Side-chain replacements in an antibody Fv against beta-L-arabinobiosidase

The starting design is an antibody Fv modelled against beta-L-arabinobiosidase (hypBA2) from Bifidobacterium longum subsp. longum.

Target sequence: TNVDSASKSTTNVAKDADVTGTTYAEKDTNYPAKNAVDGKTVMESFWGTKGSENKTDTLNIKFKDGKQKIDDIRLYFYQSSSSQTISGYAEPANYKLEYQKDDGTWAPIADQVRTPNYAGANYNRIQFTPVETTTIRVTFTPQAGMAVGVKEIEAYNT

Starting design: VH: QVQLVQSGAEVKKPGASVKVSCKAFGYTFTLYFMHWVRQAPGQGLEWVGFIQPNSGNTNYAQKFQGRVTMTRDTSISTAYMELSRLRSDDTAVYYCARIWHAVDAFDIWGQGTMVTVSS VL: DIQMTQSPSSVSASVGDRVTIACRASESIWLYLNWYQQRPGKAPQLLIYAASRLQSGVPSRFSGSGSGTDFTLTINSLQPEDFATYYCQQSWTQPWTFGGGTKLEIK

In silico complex, binder last:
């Protein structure tokens, strides 16, 4: 679709990112982590945690072009319904968004403005004071009895 | 100005119920979960549970399951907490608090509602 | 549930003093620790989030540090309005749990 001239950036630096380090990755699910960075937000292309015995699962996103300046992350969840037949998925109860510092340690993106503020059923936009990093990760806590499906994570410098 | 304003103090007998209200001002009520935290006299803070105002979905601390009901009226930006089968050890100040989801911190608190349960 | 332990339970200090308050989690909470100030007869107020970030409007004499299980709140050059009870709260996993509080009293 067309990029609006009011947009400051059209480059999603998370597309085709290295997802190595993601918990409950390809080997353990029919919905592998690479589906969260393939650029598809409207299909059953998602990273799915159904069957995971972990209390939380973490999606790890290492940008293919190295260190990037970002200030805008978009998260798209898969949600089971009568018309979306892959069962057992709902938005997470909670998610923690972090970036990797130059010394290799992780820090929360602590000044986030989330739209919506809680984890929305489909689309979530997270805006923050820019960080420069090679890698972000998101740790998901599922709702009781449910799994988390991530259709896409995008990252921009807007 | 962002604020939470709670209903006034209540005095109840054991076995009764109490319903405390919490009205939100200065922000979009449905964009934040509303939590309830209580504090017995001279004691620390104890989490009771939350309500998601948009959906009405709730989550209660195990200690309060079966005795607490949280509701809301989005048309007047007001959350409610009802505690039933009151006992003397339910005597406490009950706070509503808005959670800032990015860091799961309670960034805005109501002024508190004292509930006294005595025979 | 993650248990949060604060120490000391109370401390007496004078205006101008430097005070430290400790908070320990029963398991790692990474950097997901918040601090609250509660003045007598008032509701708690958020002071510090994410272990070390000051909430808007909080004076720079307050600072937070730590990660994992051990955290510290430091108040430099105490002012009269700082005499209050301080609570830590973990924000890693539900249920959200609070420390028992540290009461800071004027000497």
């Amino acid at each position: 679709t067309n990029v609006d001239s009011a947009s400051k950036s059209t480059t999603n630096v998370a597309k085709d990112a290295d997802v190595t380090g993601t918990t409950y990755a390809e080997k353990d699910t029919n919905y592998p982590a690479k589906n969260a960075v393939d650029g598809k937000t409207v299909m059953e292309s998602f990273w799915g945690t159904k069957g995971s015995e972990n209390k939380t699962d973490t999606l790890n996103i290492k940008f293919k072009d190295g260190k990037q300046k970002i200030d805008d992350i978009r998260l798209y969840f898969y949600q089971s319904s009568s018309s979306q037949t892959i069962s057992g998925y709902a938005e997470p109860a909670n998610y923690k968004l972090e970036y990797q510092k130059d010394d290799g340690t992780w820090a929360p993106i602590a000044d986030q403005v989330r739209t919506p503020n809680y984890a929305g059923a489909n689309y979530n936009r997270i805006q923050f004071t820019p960080v420069e990093t090679t890698t972000i990760r998101v740790t998901f806590t599922p709702q009781a009895g449910m799994a988390v499906g991530v259709k896409e994570i995008e990252a921009y410098n807007t | 100005q962002v604020q939470l304003v709670q209903s006034g103090a209540e005095v109840k007998k054991p076995g009764a119920s109490v319903k405390v209200s919490c009205k939100a001002f200065g922000y979009t009520f449905t964009l934040y979960f509303m939590h309830w935290v209580r504090q017995a006299p001279g004691q620390g803070l104890e989490w009771v549970g939350f309500i998601q105002p948009n959906s009405g979905n709730t989550n209660y601390a195990q200690k309060f399951q079966g005795r607490v009901t949280m509701t809301r009226d989005t048309s007047i930006s007001t959350a409610y907490m009802e505690l039933s089968r009151l006992r003397s050890d339910d005597t406490a100040v009950y706070y509503c608090a808005r959670i800032w989801h990015a860091v799961d911190a309670f960034d805005i608190w109501g002024q508190g509602t004292m509930v006294t349960v005595s025979s | 549930d993650i248990q949060m332990t604060q120490s000391p339970s109370s401390v007496s200090a004078s205006v101008g003093d430097r005070v430290t308050i400790a908070c320990r989690a029963s398991e790692s909470i990474w950097l997901y620790l918040n601090w609250y100030q509660q003045r007598p007869g008032k509701a708690p107020q958020l002071l510090i989030y994410a272990a070390s970030r000051l909430q808007s409007g909080v004076p720079s004499r307050f600072s937070g540090s730590g990660s994992g299980t051990d955290f510290t709140l430091t108040i430099n050059s105490l002012q009269p309005e700082d005499f209050a009870t301080y609570y830590c709260q973990q924000s890693w996993t539900q249920p959200w749990t609070f420390g028992g509080g540290t009461k800071l009293e004027i000497k």

Binder residues are marked HC (heavy chain) or LC (light chain), and unmarked residues belong to the target. Numbering runs sequentially along each chain. All structures and binding effects here, however plausible, are computed rather than measured.

The HC loops lie against target N117, Y118, Q112 and A110, while HC D104 forms a salt bridge with K96 on a target strand. LC Y32, LC S91 and LC W92 gather around the same lysine, and LC L31 rests on A107 and P108. Each variant is compared with the template, the best design so far.

1. HC L31W, in CDR-H1, performs about as well as the template in silico. Tryptophan keeps leucine's backbone hydrogen bond to target N117 and adds packing against it, but extra surface on this loop brings no evident benefit.

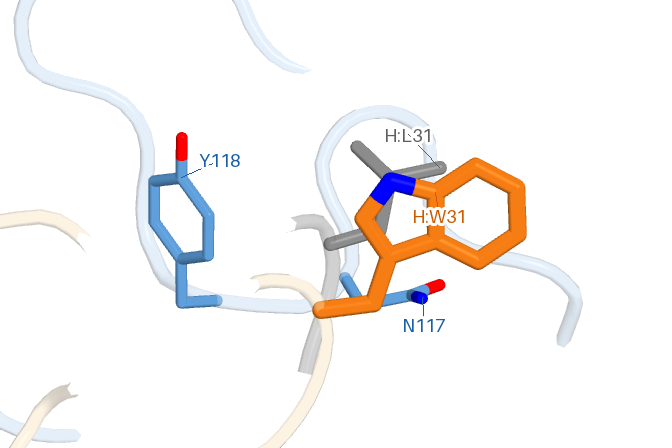
HC L31W beside target N117 and Y118, with the old side chain gray, the new one orange and target residues blue. These views use one predicted model apiece and draw its polar contacts as dashes; the text goes by what most predictions agree on, which may be fewer bonds.

2. HC L31I leaves predicted binding essentially unchanged. Isoleucine exchanges the backbone bond to N117 for packing, while HC T30 gains a backbone bond to Y118 and LC T93 bonds to K55. These changes may balance out, and the template stays.

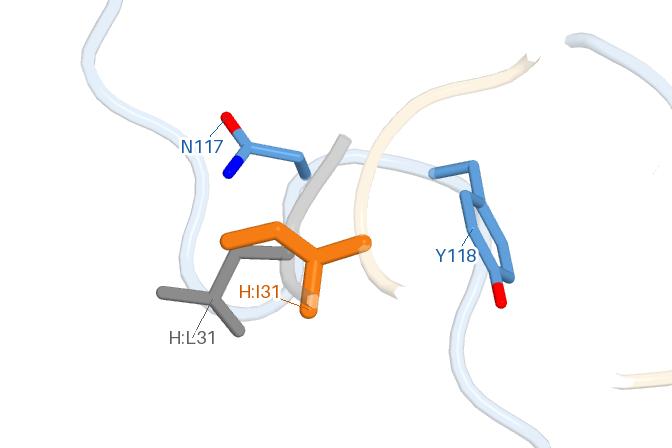
HC L31I with target N117 and Y118.

3. HC L31G outperforms the template in silico and is carried forward. Glycine retains the backbone bond to N117, HC T30 gains one to Y118, and HC Y32 now hydrogen-bonds to N117. Since three bulky residues fare alike here, glycine's backbone freedom may be what helps, letting CDR-H1 settle against the target loop.

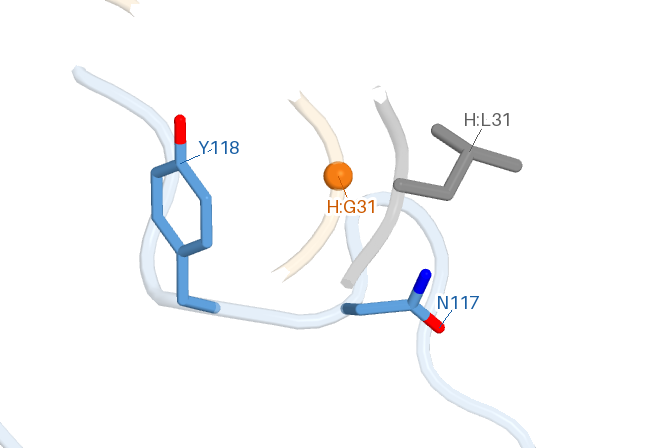
HC L31G alongside target N117 and Y118.

4. Together, HC Q52F in CDR-H2 and LC S91D in CDR-L3 are predicted to weaken binding greatly. In the template, the glutamine lies against Y118 and the serine makes a backbone bond to K96. The variant cannot be placed reliably on the target, so its contacts offer no explanation, and neither replacement can be blamed alone.

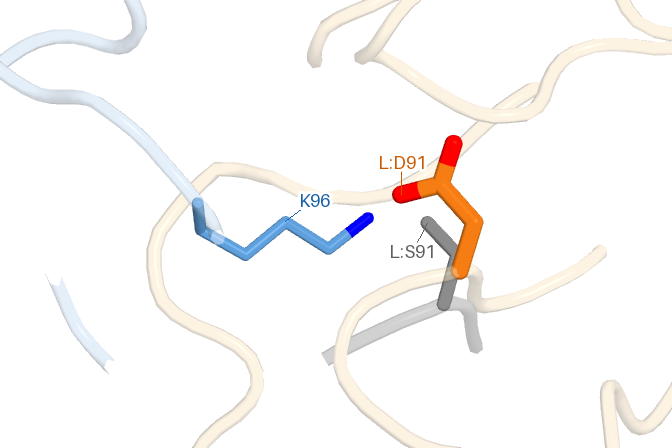
LC S91D with target K96.

5. HC V103Y, in CDR-H3, roughly matches the template in silico and is not kept. Valine has no stable contact in this template, whereas tyrosine hydrogen-bonds to the backbone of I109, D111 and Q112. Such bonds may merely repay the cost of accommodating a ring and displacing water.

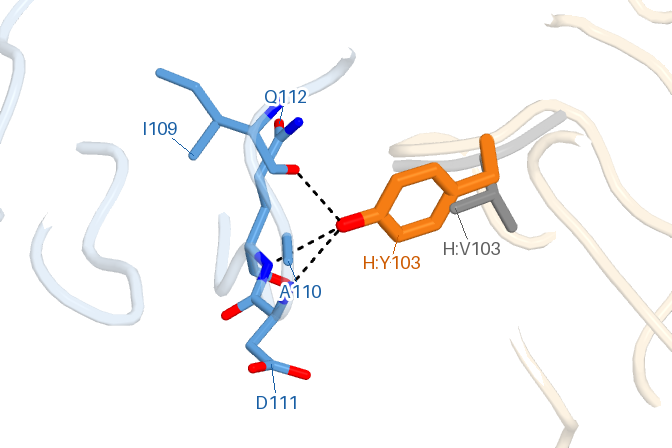
HC V103Y with target I109, A110, D111 and Q112.

6. With HC V103F, the design underperforms in silico. Phenylalanine leans on A110 but cannot make tyrosine's side-chain hydrogen bonds, and HC Y32 loses its bond to N117. A ring here plausibly carries a cost that tyrosine's hydroxyl offsets and the smaller valine avoids.

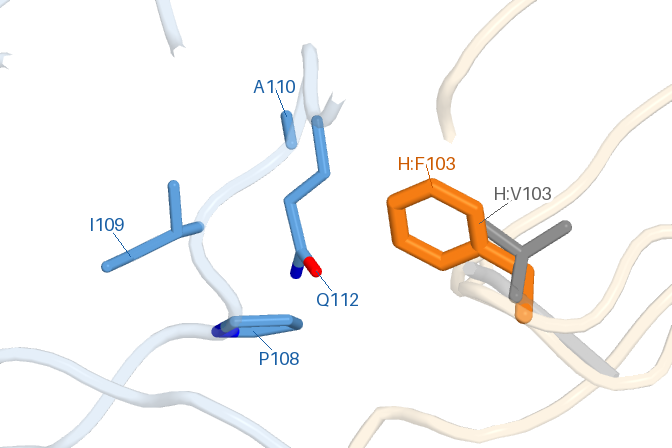
HC V103F with target P108, I109, A110 and Q112.

7. Pairing HC T30V in CDR-H1 with HC Q52F is predicted to weaken binding sharply. Valine only grazes Y118, where threonine makes a backbone bond, while phenylalanine packs against Y118 as glutamine does. HC G31 and HC Y32 both lose their bonds to N117, although HC H101 gains one. HC Q52F has now appeared in two heavy losses, which makes it suspect without isolating it.

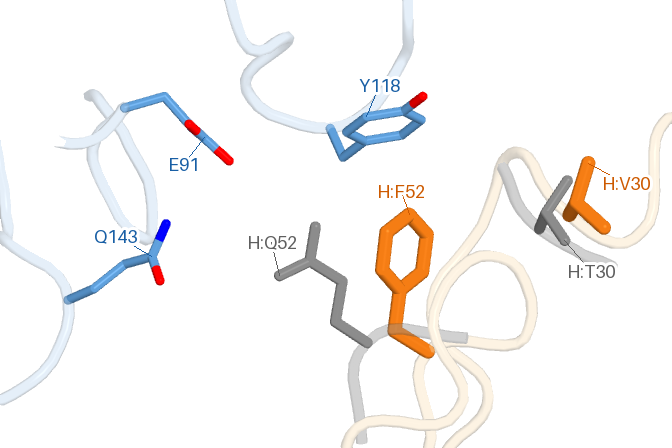
HC Q52F and HC T30V with target E91, Y118 and Q143.

8. LC W96Y, in CDR-L3, slightly outperforms the template in silico and is retained. Either ring only brushes N94 and K96, so direct contacts do not explain the gain. Elsewhere, LC W30 comes to rest on R137 and HC Y32 loses its bond to N117. The smaller ring may allow a subtle repositioning.

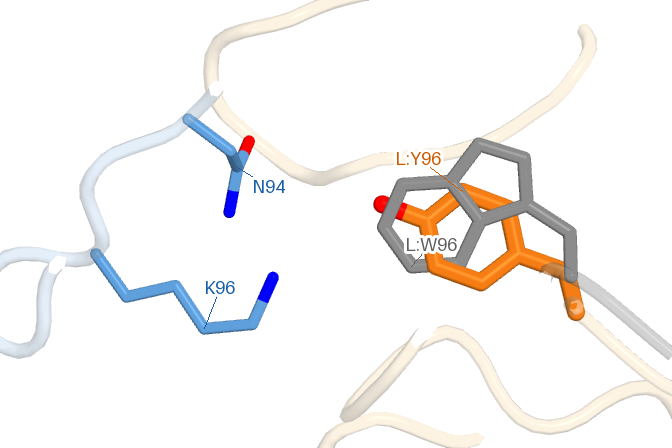
LC W96Y near target N94 and K96.

9. LC W30S, in CDR-L1, is predicted to weaken binding. Tryptophan covers W106 and R137, whereas serine offers a hydrogen bond to the W106 backbone. LC W92 also loses its packing against K96. A broad ring suits aromatic and arginine neighbors, and the new contacts, including some on the HC, apparently cannot compensate for its removal.

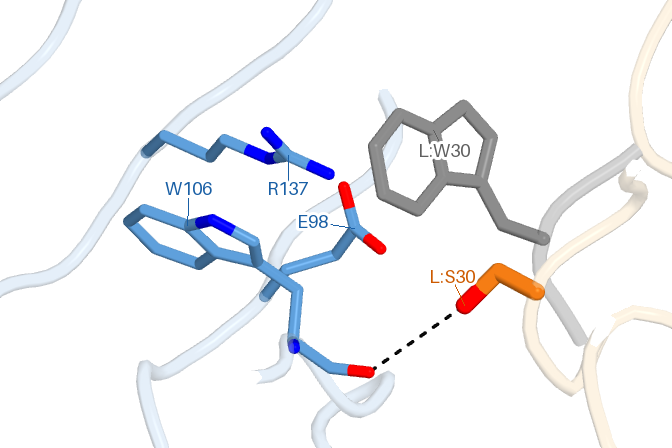
LC W30S with target E98, W106 and R137.

10. The variant combining HC D104Y in CDR-H3 with LC Y96T underperforms severely in silico. It removes the aspartate that pairs with K96, along with a ring lightly touching N94 and K96. Losing the salt bridge is a plausible cause, but the replacements come together and the resulting placement is uncertain.

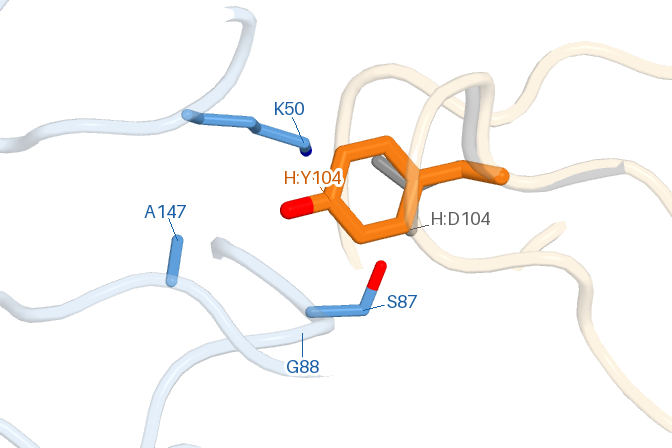
HC D104Y with target K50, S87, G88 and A147, the old binder overlaid on the new pose.

11. HC H101I in CDR-H3 plus LC Y32L in CDR-L1 is also predicted to weaken binding greatly. The template's histidine sits against N117 and Y118, and its tyrosine against K96, E98 and P108. Branched aliphatic groups may substitute poorly for these flat, polar rings, though no dependable model of the complex emerges and the two effects cannot be separated.

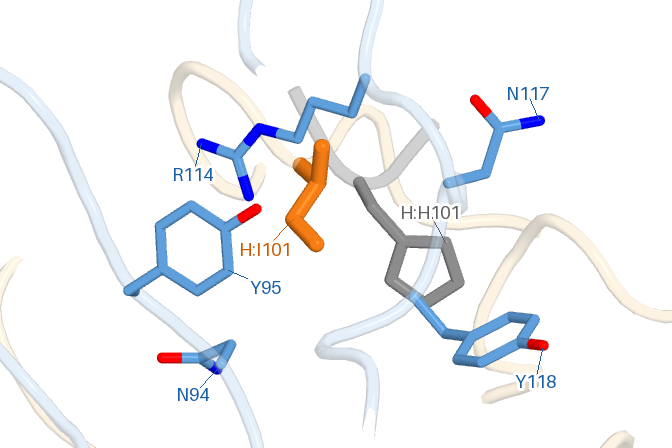
HC H101I with target N94, Y95, R114, N117 and Y118.

12. A variant with LC Y49A in the framework and LC Y96Q underperforms by a wide margin in silico. LC Y49 just reaches D111, and LC Y96 skims N94 and K96; neither replacement holds a contact. HC G31 loses its bond to N117, HC Y32 its packing there, and HC N57 its bond to Q143. These distant losses suggest that one or both tyrosines support the binding loops.

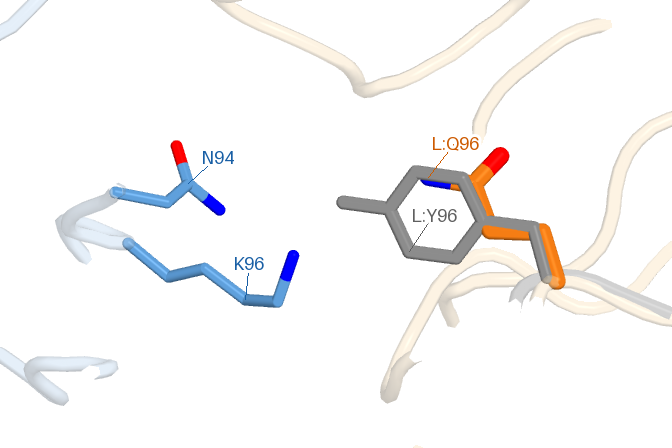
LC Y96Q with target N94 and K96.

13. HC F50W in CDR-H2 and LC Q94Y in CDR-L3 are jointly predicted to strengthen binding, and both enter the template. Tryptophan reaches A93, where phenylalanine has no lasting contact. Tyrosine keeps glutamine's backbone bond to K55, hydrogen-bonds to N94 and lies against T141. HC Q52 also gains a bond to Q143, and HC H101 a backbone bond to R114. The larger side chains probably fill space over the target strands, though the credit belongs to the pair.

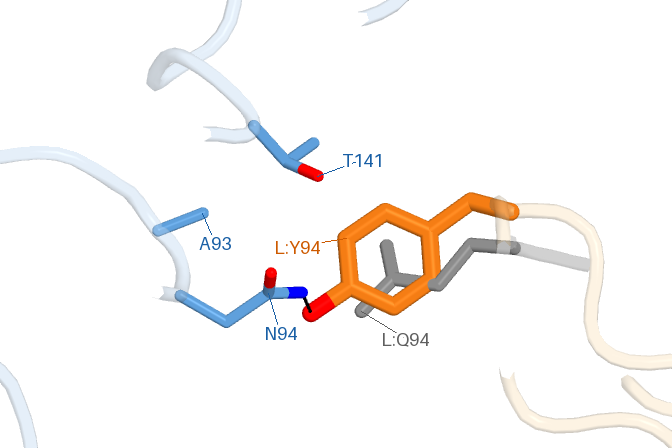
LC Q94Y with target A93, N94 and T141.

14. HC F33H, in CDR-H1, makes little difference to predicted binding, so phenylalanine stays. Histidine preserves the packing against Y118 but gives up A93, and hydrogen bonds elsewhere to Y118, Q143 and K55 disappear. The contacts do not explain why these losses are tolerated.

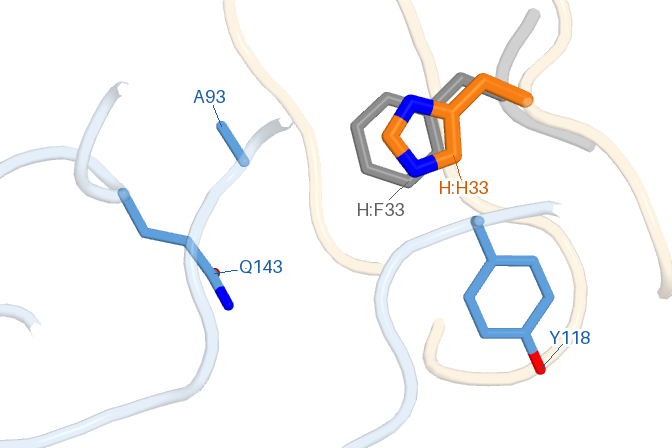
HC F33H with target A93, Y118 and Q143.

The best design overall is variant 13, carrying HC L31G, HC F50W, LC Q94Y and LC W96Y. It far outperforms the starting design in silico, and its interface is modelled with confidence.

Final design: VH: QVQLVQSGAEVKKPGASVKVSCKAFGYTFTGYFMHWVRQAPGQGLEWVGWIQPNSGNTNYAQKFQGRVTMTRDTSISTAYMELSRLRSDDTAVYYCARIWHAVDAFDIWGQGTMVTVSS VL: DIQMTQSPSSVSASVGDRVTIACRASESIWLYLNWYQQRPGKAPQLLIYAASRLQSGVPSRFSGSGSGTDFTLTINSLQPEDFATYYCQQSWTYPYTFGGGTKLEIK

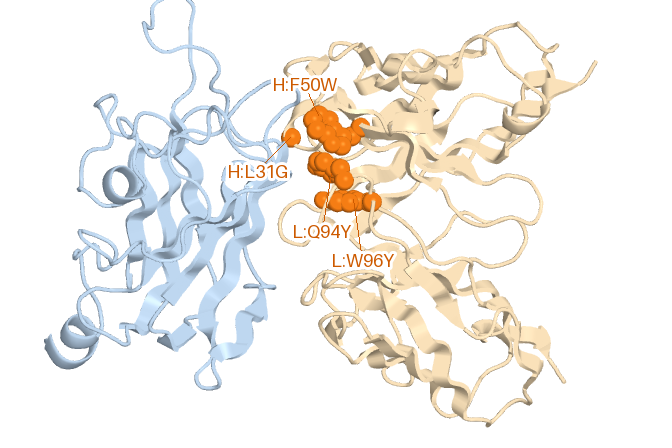
The final complex, with the target pale blue, the binder pale orange and side chains that differ from the start as orange spheres.

The predictions favor a binder that holds two regions of this target. On the strands, K96 is met by an acidic HC D104, aromatic LC Y32 and LC W92, and a backbone bond from LC S91. Large rings extend this patch: LC W30 against R137, and the pair HC W50 and LC Y94 over A93, N94 and T141. At the N117 and Y118 loop, the favored arrangement is a flexible HC G31 among polar HC T30 and HC Q52 and rings at HC positions 32, 33 and 101.

The models argue against serine at LC position 30 and phenylalanine at HC position 103. Paired replacements also suggest caution about removing the HC D104 charge, making HC Q52 hydrophobic or LC S91 acidic, or stripping the rings from HC H101, LC Y32, LC Y49 or LC Y96, even where they scarcely touch the target.